The target is a ribonuclease P protein component from a Betaproteobacteria bacterium, possibly a single domain of it: MRSSSRFRFSVKQRLRRKAQITPVLARGRSASAGGMQLHSMPNDSGPRLGVIAGRHAWPRAVDRNRFRRLAREVFRLLQHRLQRRDYIVRARNPQRGEPSGAEIGKLLAIWCKTNGE

The starting design is a 69-residue minibinder: ESEDEFDESRFEFAQYVEDELEEVFEALEETDDPEERKLYLAMAKELDAIYAFFSDEVERELDRIEKAS

Backbone model:
């Protein structure tokens, strides 16, 4: 019984190719909170999301997957309030243990700061 | 320039492995059968080992891109 979310996260909203990610990391704005980084850069279409979580952030794959799900959920819930920008969320140095609501709170704080430009 | 092209192939492959890992974890969330869970966990372990082979190089490339700007 999984009903689809009312806020879809489509393939067109996903940044995954290096050509899509490189400009945002190289030339975008950045903001940090608690071991999380948000890079962003204007676009002409609407908010898109890429999520980067490497083994230095969480050595276990299950934890990295949990973070990606949490980040995508936050994006899905907020997308109507996000600017027309490409967003890259990168976990560099998160709090110890599995990803949790604390990481969600940090992402929200970062996204609010970026939207205040 | 040629390093960017080389790193693009590795990046794309690492992304492919991560996509496969996500599908395996979705399958794990949807099954309670102990034998199926054992199979999916083994698949996740193998995919993560492949990802681990590329992960340091991907992280270094991302850091390089950030610093080059």
């Amino acid at each position: 019984m999984r009903s689809s979310s009312r806020f879809r996260f489509s393939v067109k909203q996903r940044l995954r190719r290096k050509a899509q990610i490189t400009p945002v990391l190289a030339r975008g704005r950045s903001a940090s909170a608690g071991g999380m980084q948000l890079h962003s850069m204007p676009n002409d279409s609407g908010p898109r999301l890429g999520v980067i979580a490497g083994r230095h952030a969480w050595p276990r794959a299950v934890d990295r997957n949990r973070f990606r799900r949490l980040a995508r959920e936050v994006f899905r819930l907020l997308q109507h309030r996000l600017q027309r920008r490409d967003y890259i969320v990168r976990a560099r140095n998160p709090q110890r243990g599995e990803p949790s609501g604390a990481e969600i709170g940090k992402l929200l704080a970062i996204w609010c700061k970026t939207n205040g430009e | 320039e040629s390093e960017d092209e080389f790193d693009e192939s590795r990046f794309e492959f690492a992304q492919y492995v991560e996509d496969e890992l996500e599908e395996v974890f979705e399958a794990l969330e949807e099954t309670d059968d102990p034998e199926e869970r054992k199979l999916y966990l083994a698949m996740a372990k193998e995919l993560d080992a492949i990802y681990a082979f590329f992960s340091d190089e991907v992280e270094r490339e991302l850091d390089r891109i950030e610093k080059a700007s």

The site on the target is strongly basic, with K18 and a series of arginines from R14 to R92 alongside nonpolar surface at I21, L25, I52, A61 and V62. The binder meets it with two acidic helices. All structures and effects here come from comparing computed models, not from measurement. Changes are always in the binder, and each candidate is made from and compared with the running best.

The first candidate combines F11->E, E59->L and S69->N. On the target, F11 rests against K18 and I21, E59 bonds to R90 and the G54 backbone, and S69 meets A26. The set is predicted to destabilize the complex greatly. No reliable binding mode remains, plausibly because nonpolar packing and a salt bridge go together.

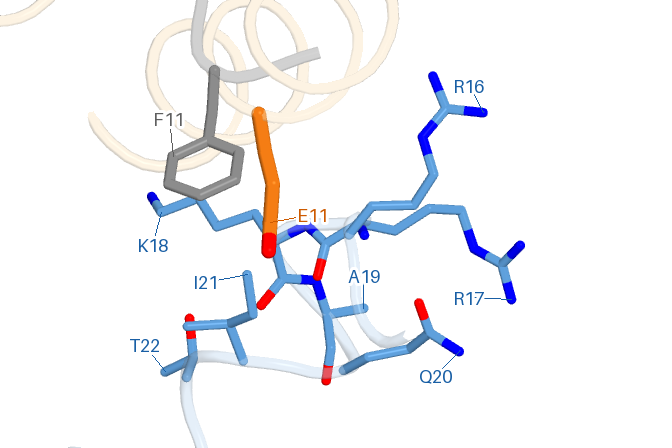
F11->E overlaid on the earlier pose near target K18 and I21, with the old side chain gray, the new one orange and target residues blue. Only one of the repeated predictions is pictured each time, with dashes for its possible hydrogen bonds; some don't hold up in repeat predictions, and the text doesn't count them.

Next come E22->M, Y51->P and D56->N. E22 pairs with target R14 and R72, Y51 lies against target R55 and R64, and D56 has no steady partner. These changes are expected to hurt badly. The binder cannot be placed with confidence; proline may disrupt the second helix while methionine gives up a charge.

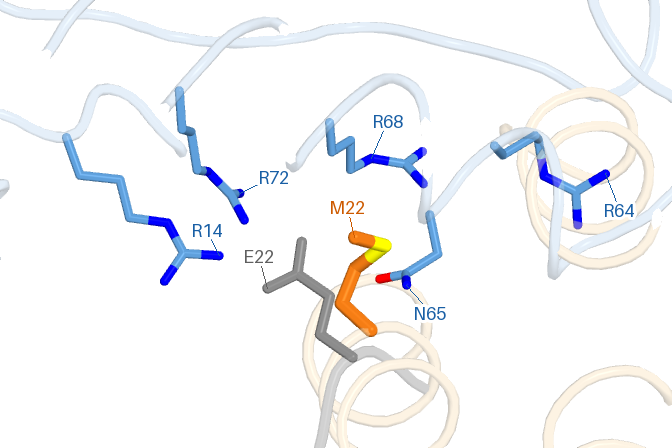
E22->M overlaid on the earlier pose, near target R14, R68 and R72.

D4->E, L21->F and F25->Y alter a free loop residue and two side chains on target A61, with F25 also covering V62 and N65. The prediction is a less stable complex. The new phenylalanine covers that patch while the tyrosine keeps only V62, suggesting that the rings compete for it. Binder D48 also loses its salt bridge to target R55.

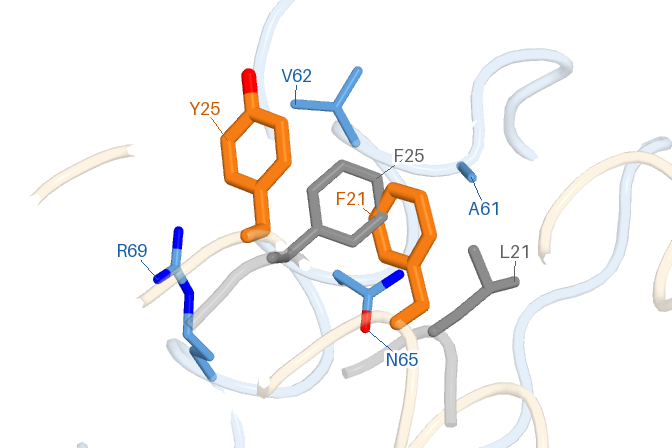
L21->F and F25->Y beside target A61, V62 and N65.

E22->T replaces the partner of target R14 and R72, and A52->F enlarges a residue touching target R55. The pair is expected to hurt. The model finds no dependable pose, so lost charge and added bulk both remain possible causes.

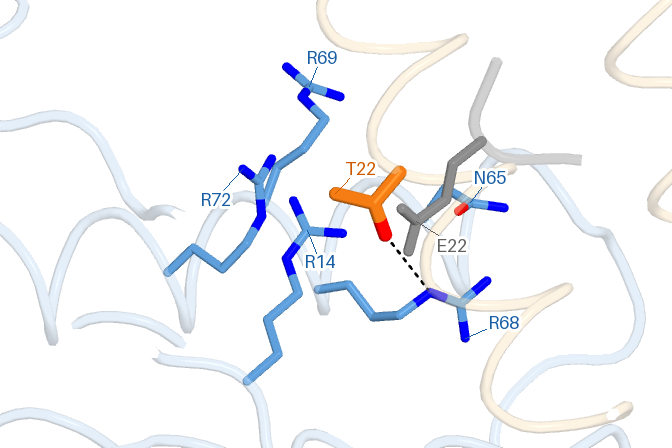
E22->T with target R14, N65, R68 and R72.

Another candidate carries E22->D, E61->Y and S69->Q. The old residues engage target R14 and R72, K18, and A26, respectively. This combination is predicted to stabilize the complex and becomes the running best, with all three changes carried forward. D22 pairs with target R68 and R72 and hydrogen-bonds to N65. Y61 stays against target K18 and adds a hydrogen bond to T22, while Q69 has no lasting contact. The shorter acid may suit its arginine cluster better, although the tyrosine could equally explain the gain.

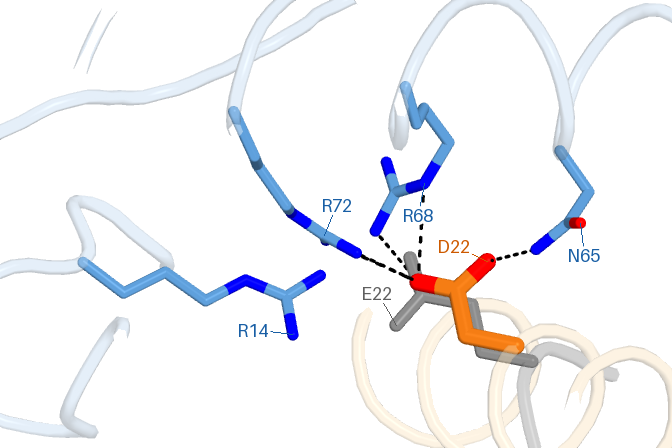
E22->D among target R14, N65, R68 and R72.

E12->V and E29->A remove one acid that grazes target R17 and another that pairs with target R69. Together they are predicted to destabilize the complex. The pose shifts as V12 settles on target K18 and I21, and binder F11 leaves R17 and K18 while reaching I52. A competing nonpolar contact and the missing R69 bridge may both contribute.

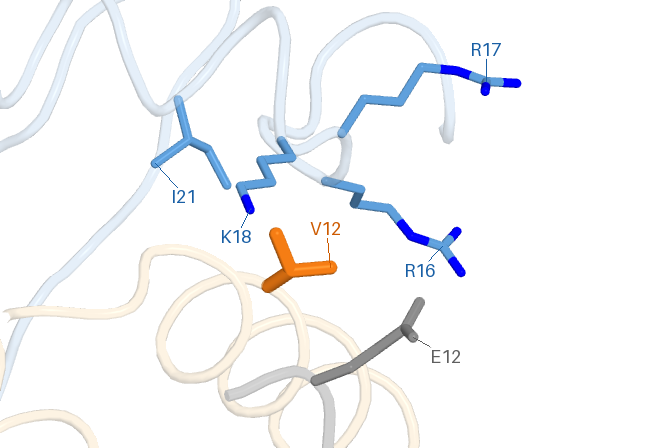
E12->V near target R17, K18 and I21.

E18->L, D22->S and F25->V run along the first helix. Both acids pair with target R68, D22 also reaches target N65 and R72, and F25 covers the target's A61 patch. A large destabilization is predicted. No convincing pose survives, probably because this face loses charge pairing and aromatic surface at once.

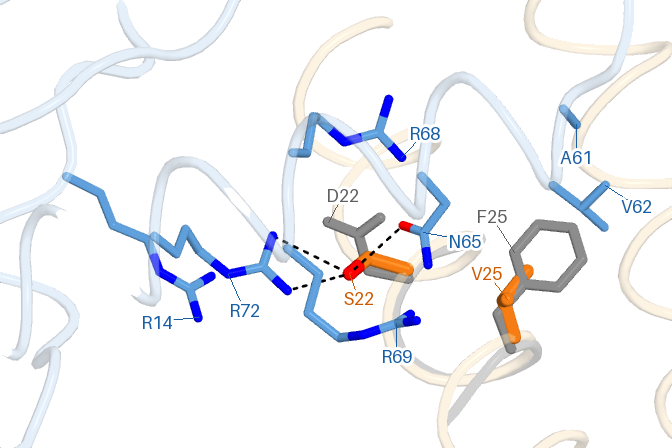
D22->S and F25->V facing target A61, V62, N65, R68 and R72.

F11->H alters the ring lying on target R17, K18 and I21, while E26->F replaces an acid that only brushes target R69. The candidate is expected to hurt severely. Its placement is uncertain; histidine may be too polar here, though its effect is not isolated.

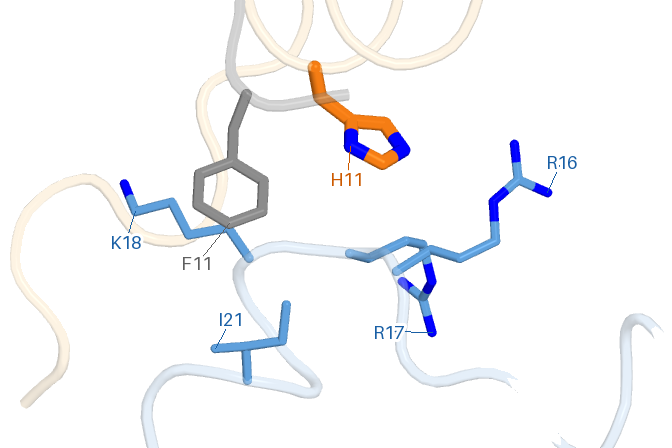
F11->H overlaid on the earlier pose, by target R17, K18 and I21.

Q15->F and I65->V change a residue skimming target R16 and one seated on target T22 and L25. Predicted stability is about the same, so neither is kept. F15 lies against target R16 and I21, and V65 retains the old contacts and adds A26. A smaller nonpolar residue seems adequate there.

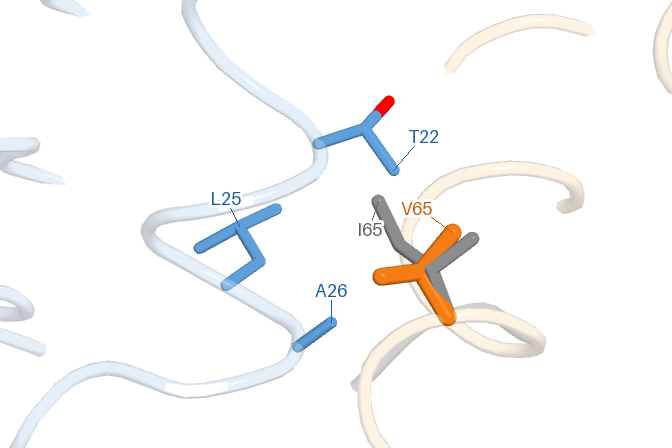
I65->V against target T22, L25 and A26.

E8->Q, D22->V and E66->W each remove an acid. On the target, E8 touches K18, D22 holds N65, R68 and R72, and E66 bridges R90 and R92 beside L25 and H39. The complex is predicted to be far less stable. No trustworthy pose emerges, consistent with losing salt bridges on both helices.

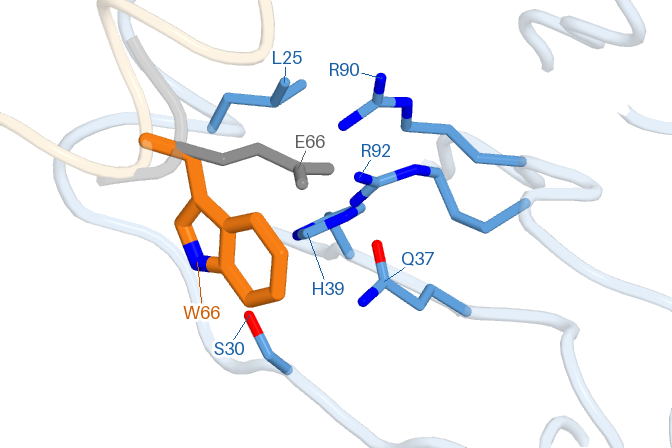
E66->W near target L25, H39, R90 and R92.

F25->L, D48->F and E66->D follow. F25 covers the target's A61 patch, D48 touches A61 and pairs with target R64, and E66 reaches target R90 and R92. The trio is expected to hurt greatly. With no reliable pose, the cause is unclear, though trading the R64 salt bridge for a bulky ring is one possibility.

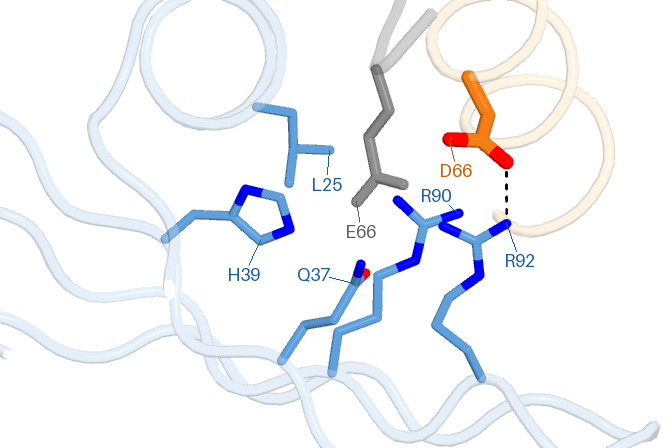
E66->D beside target H39, R90 and R92.

V17->L and A52->L enlarge two nonpolar residues, the first without a steady target contact and the second touching target R55. They are predicted to stabilize the complex greatly, and both enter the running best. L17 still has no target partner, while L52 stays on R55, which gains a salt bridge from binder D56 and loses contact with binder S55. Leucine may support the arginine's aliphatic stem and position its charged tip. L17 could also improve packing within the binder, so neither change takes sole credit.

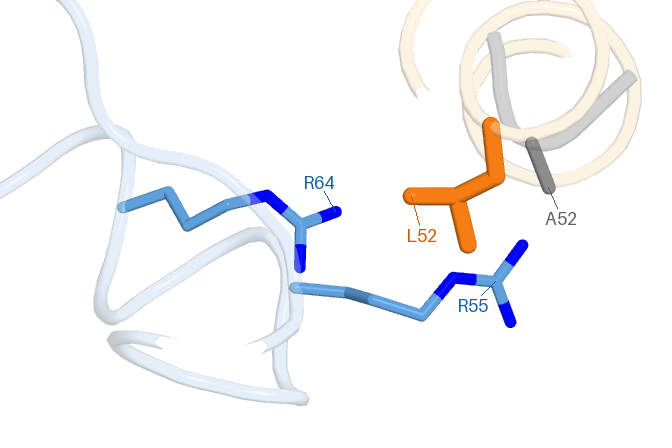
A52->L with target R55 and R64.

Q15->A trims a residue on target R16, and E66->R reverses the charge facing target R90 and R92. The expected effect is neutral, and the running best stands. A15 still touches R16, and its backbone bonds to target R14. R66 keeps target L25 and H39 and hydrogen-bonds to S30 and the L25 backbone, which may offset the lost bridges.

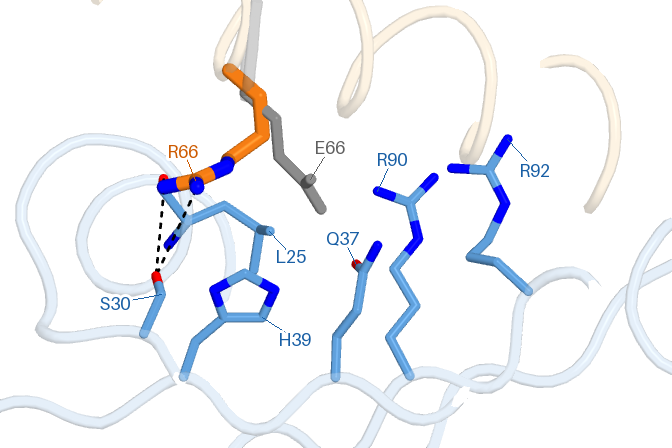
E66->R among target L25, S30, H39, R90 and R92.

F6->V, L52->S and E66->V affect a backbone bond to target K18, the packing on target R55, and the bridges to target R90 and R92. This set is expected to hurt. The backbone bond persists, S52 still touches R55, and V66 keeps target L25 and H39. However, the bridges from position 66 vanish, as does that from binder D56 to R55, which may explain the decline.

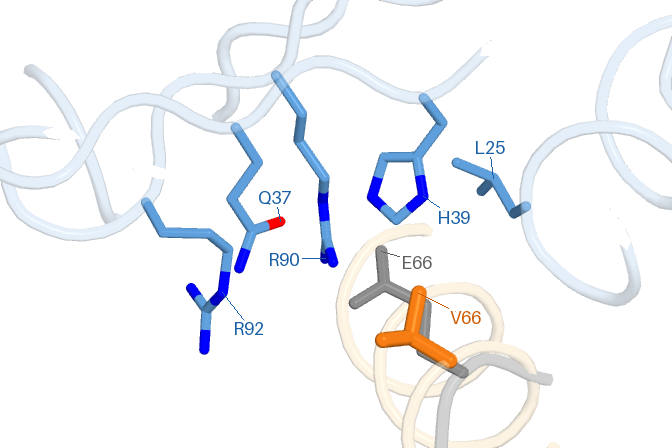
E66->V near target L25, H39, R90 and R92.

D22->E lengthens the acid at target R68 and R72, while E59->R and E66->K reverse two charges paired with target R90. Strong destabilization is predicted, and no binding mode is well defined. Since a positive residue at 66 is tolerated in an earlier candidate, repulsion from position 59 or from the double reversal is a likelier cause, perhaps compounded by the longer acid.

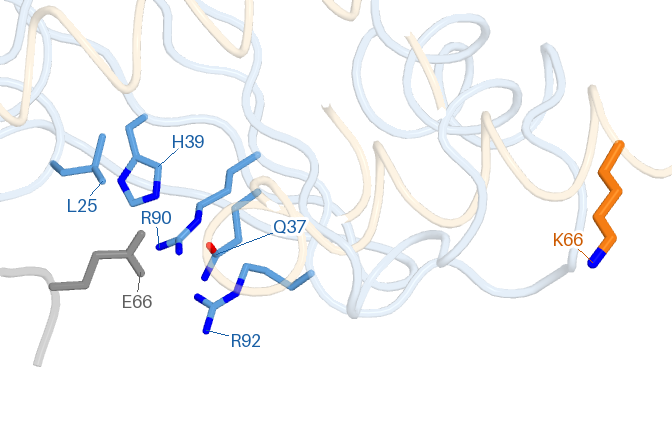
E66->K overlaid on the earlier pose, near target H39, R90 and R92.

F11->W, L52->I and I65->S alter three packing residues, which sit respectively on target R17, K18 and I21, on R55, and on T22, L25 and A26. The changes are expected to hurt substantially. W11 keeps its contacts and bonds to the target R16 backbone, and the new isoleucine stays on R55, but S65 makes only a backbone bond to A26. Lost nonpolar cover at 65 is a plausible cause, although the other new shapes may also fit poorly.

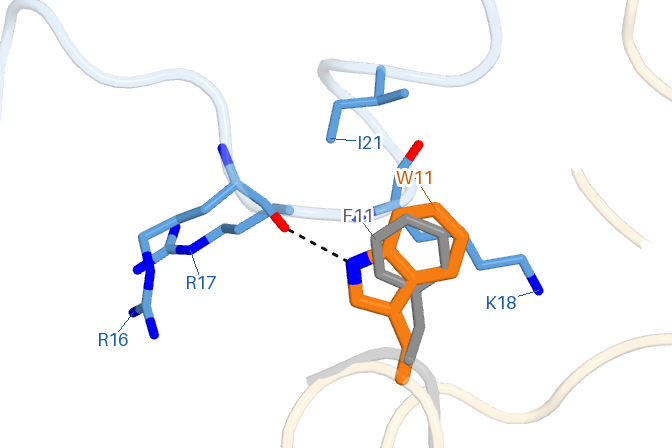
F11->W beside target R16, R17, K18 and I21.

In E8->G, F11->L and D19->N, the first two old residues lie on target K18 and the third pairs with target R14 and R16. The candidate is predicted to destabilize the complex sharply. G8 scarcely reaches K18, L11 keeps only target I21, and N19 offers just a hydrogen bond to R14. Packing and charge pairing both appear to thin out.

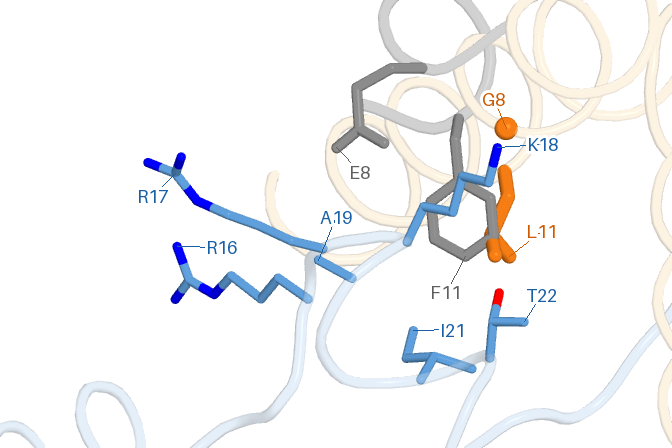
F11->L and E8->G near target R17, K18 and I21.

E8->G and F11->W, both at residues touching target K18, are then joined by E29->Q, at the partner of target R69. This combination is expected to hurt greatly. The binder shifts, with W11 reaching target G50 and I52, while G8 and Q29 hardly meet their partners. Binder E18 and D22 lose their bridges to target R68, so the larger ring may find room at the expense of the helix's alignment.

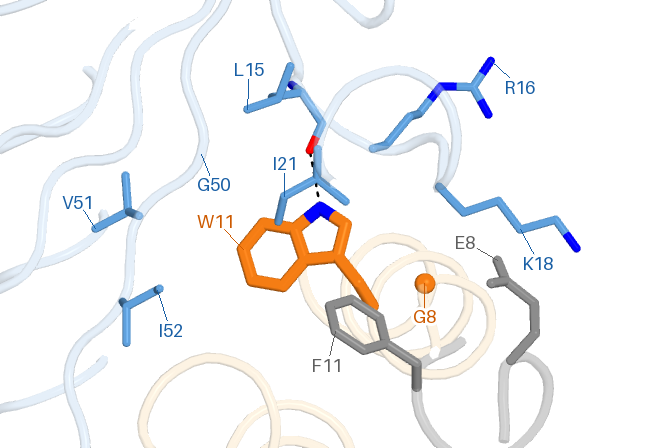
F11->W and E8->G with target L15, K18, I21, G50 and I52.

E5->Y and F6->P fall in the binder's opening loop, where E5 has no steady contact and the F6 backbone bonds to target K18. Predicted stability is essentially unchanged, and neither is adopted. Y5 remains free and P6 preserves the bond, as expected of a contact that needs no particular side chain.

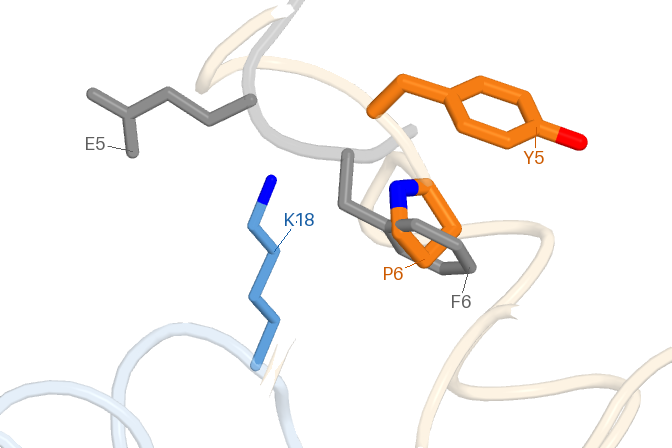
F6->P and E5->Y near target K18.

The best design overall carries V17->L, E22->D, A52->L, E61->Y and S69->Q, and is predicted to form a much more stable complex than the start, with a confidently modelled interface: ESEDEFDESRFEFAQYLEDELDEVFEALEETDDPEERKLYLAMAKELDAIYLFFSDEVERYLDRIEKAQ

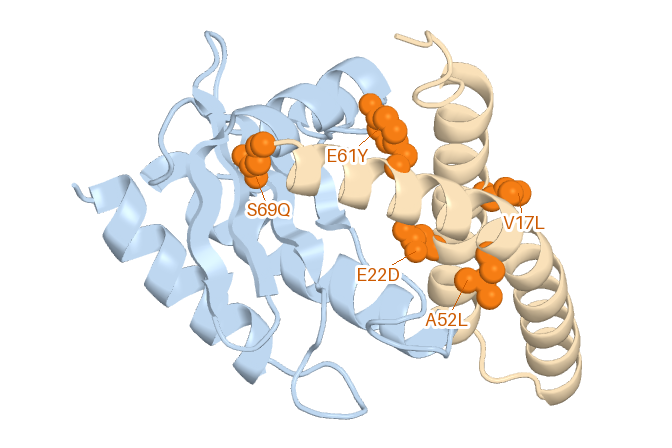
The whole final complex, with the target pale blue, the binder pale orange and side chains that differ from the start as orange spheres.

The predictions favor a binder that meets this target's arginines with acids and covers the nonpolar patches between them. On the first helix, D19 pairs with target R14 and R16, E18 and the short D22 with R68 and R72, and E29 with R69. On the second, D48 pairs with target R64, D56 with R55, and E59, D63 and E66 with the R90 and R92 region. For packing, the models favor phenylalanine at binder positions 11 and 25, leucine at 52 together with leucine at 17, tyrosine at 61, and nonpolar side chains at 62 and 65 over target L25. Binder positions 5, 6 and 15 appear permissive, and 66 can accept an arginine that finds other hydrogen bonds.

Because the changes come in groups, these preferences are inferences. The predictions disfavor removing or reversing several interface acids at once, replacing F11 with a polar, smaller or larger residue, crowding rings at binder positions 21 and 25, shrinking 52 or 65 to serine, and placing proline within the second helix.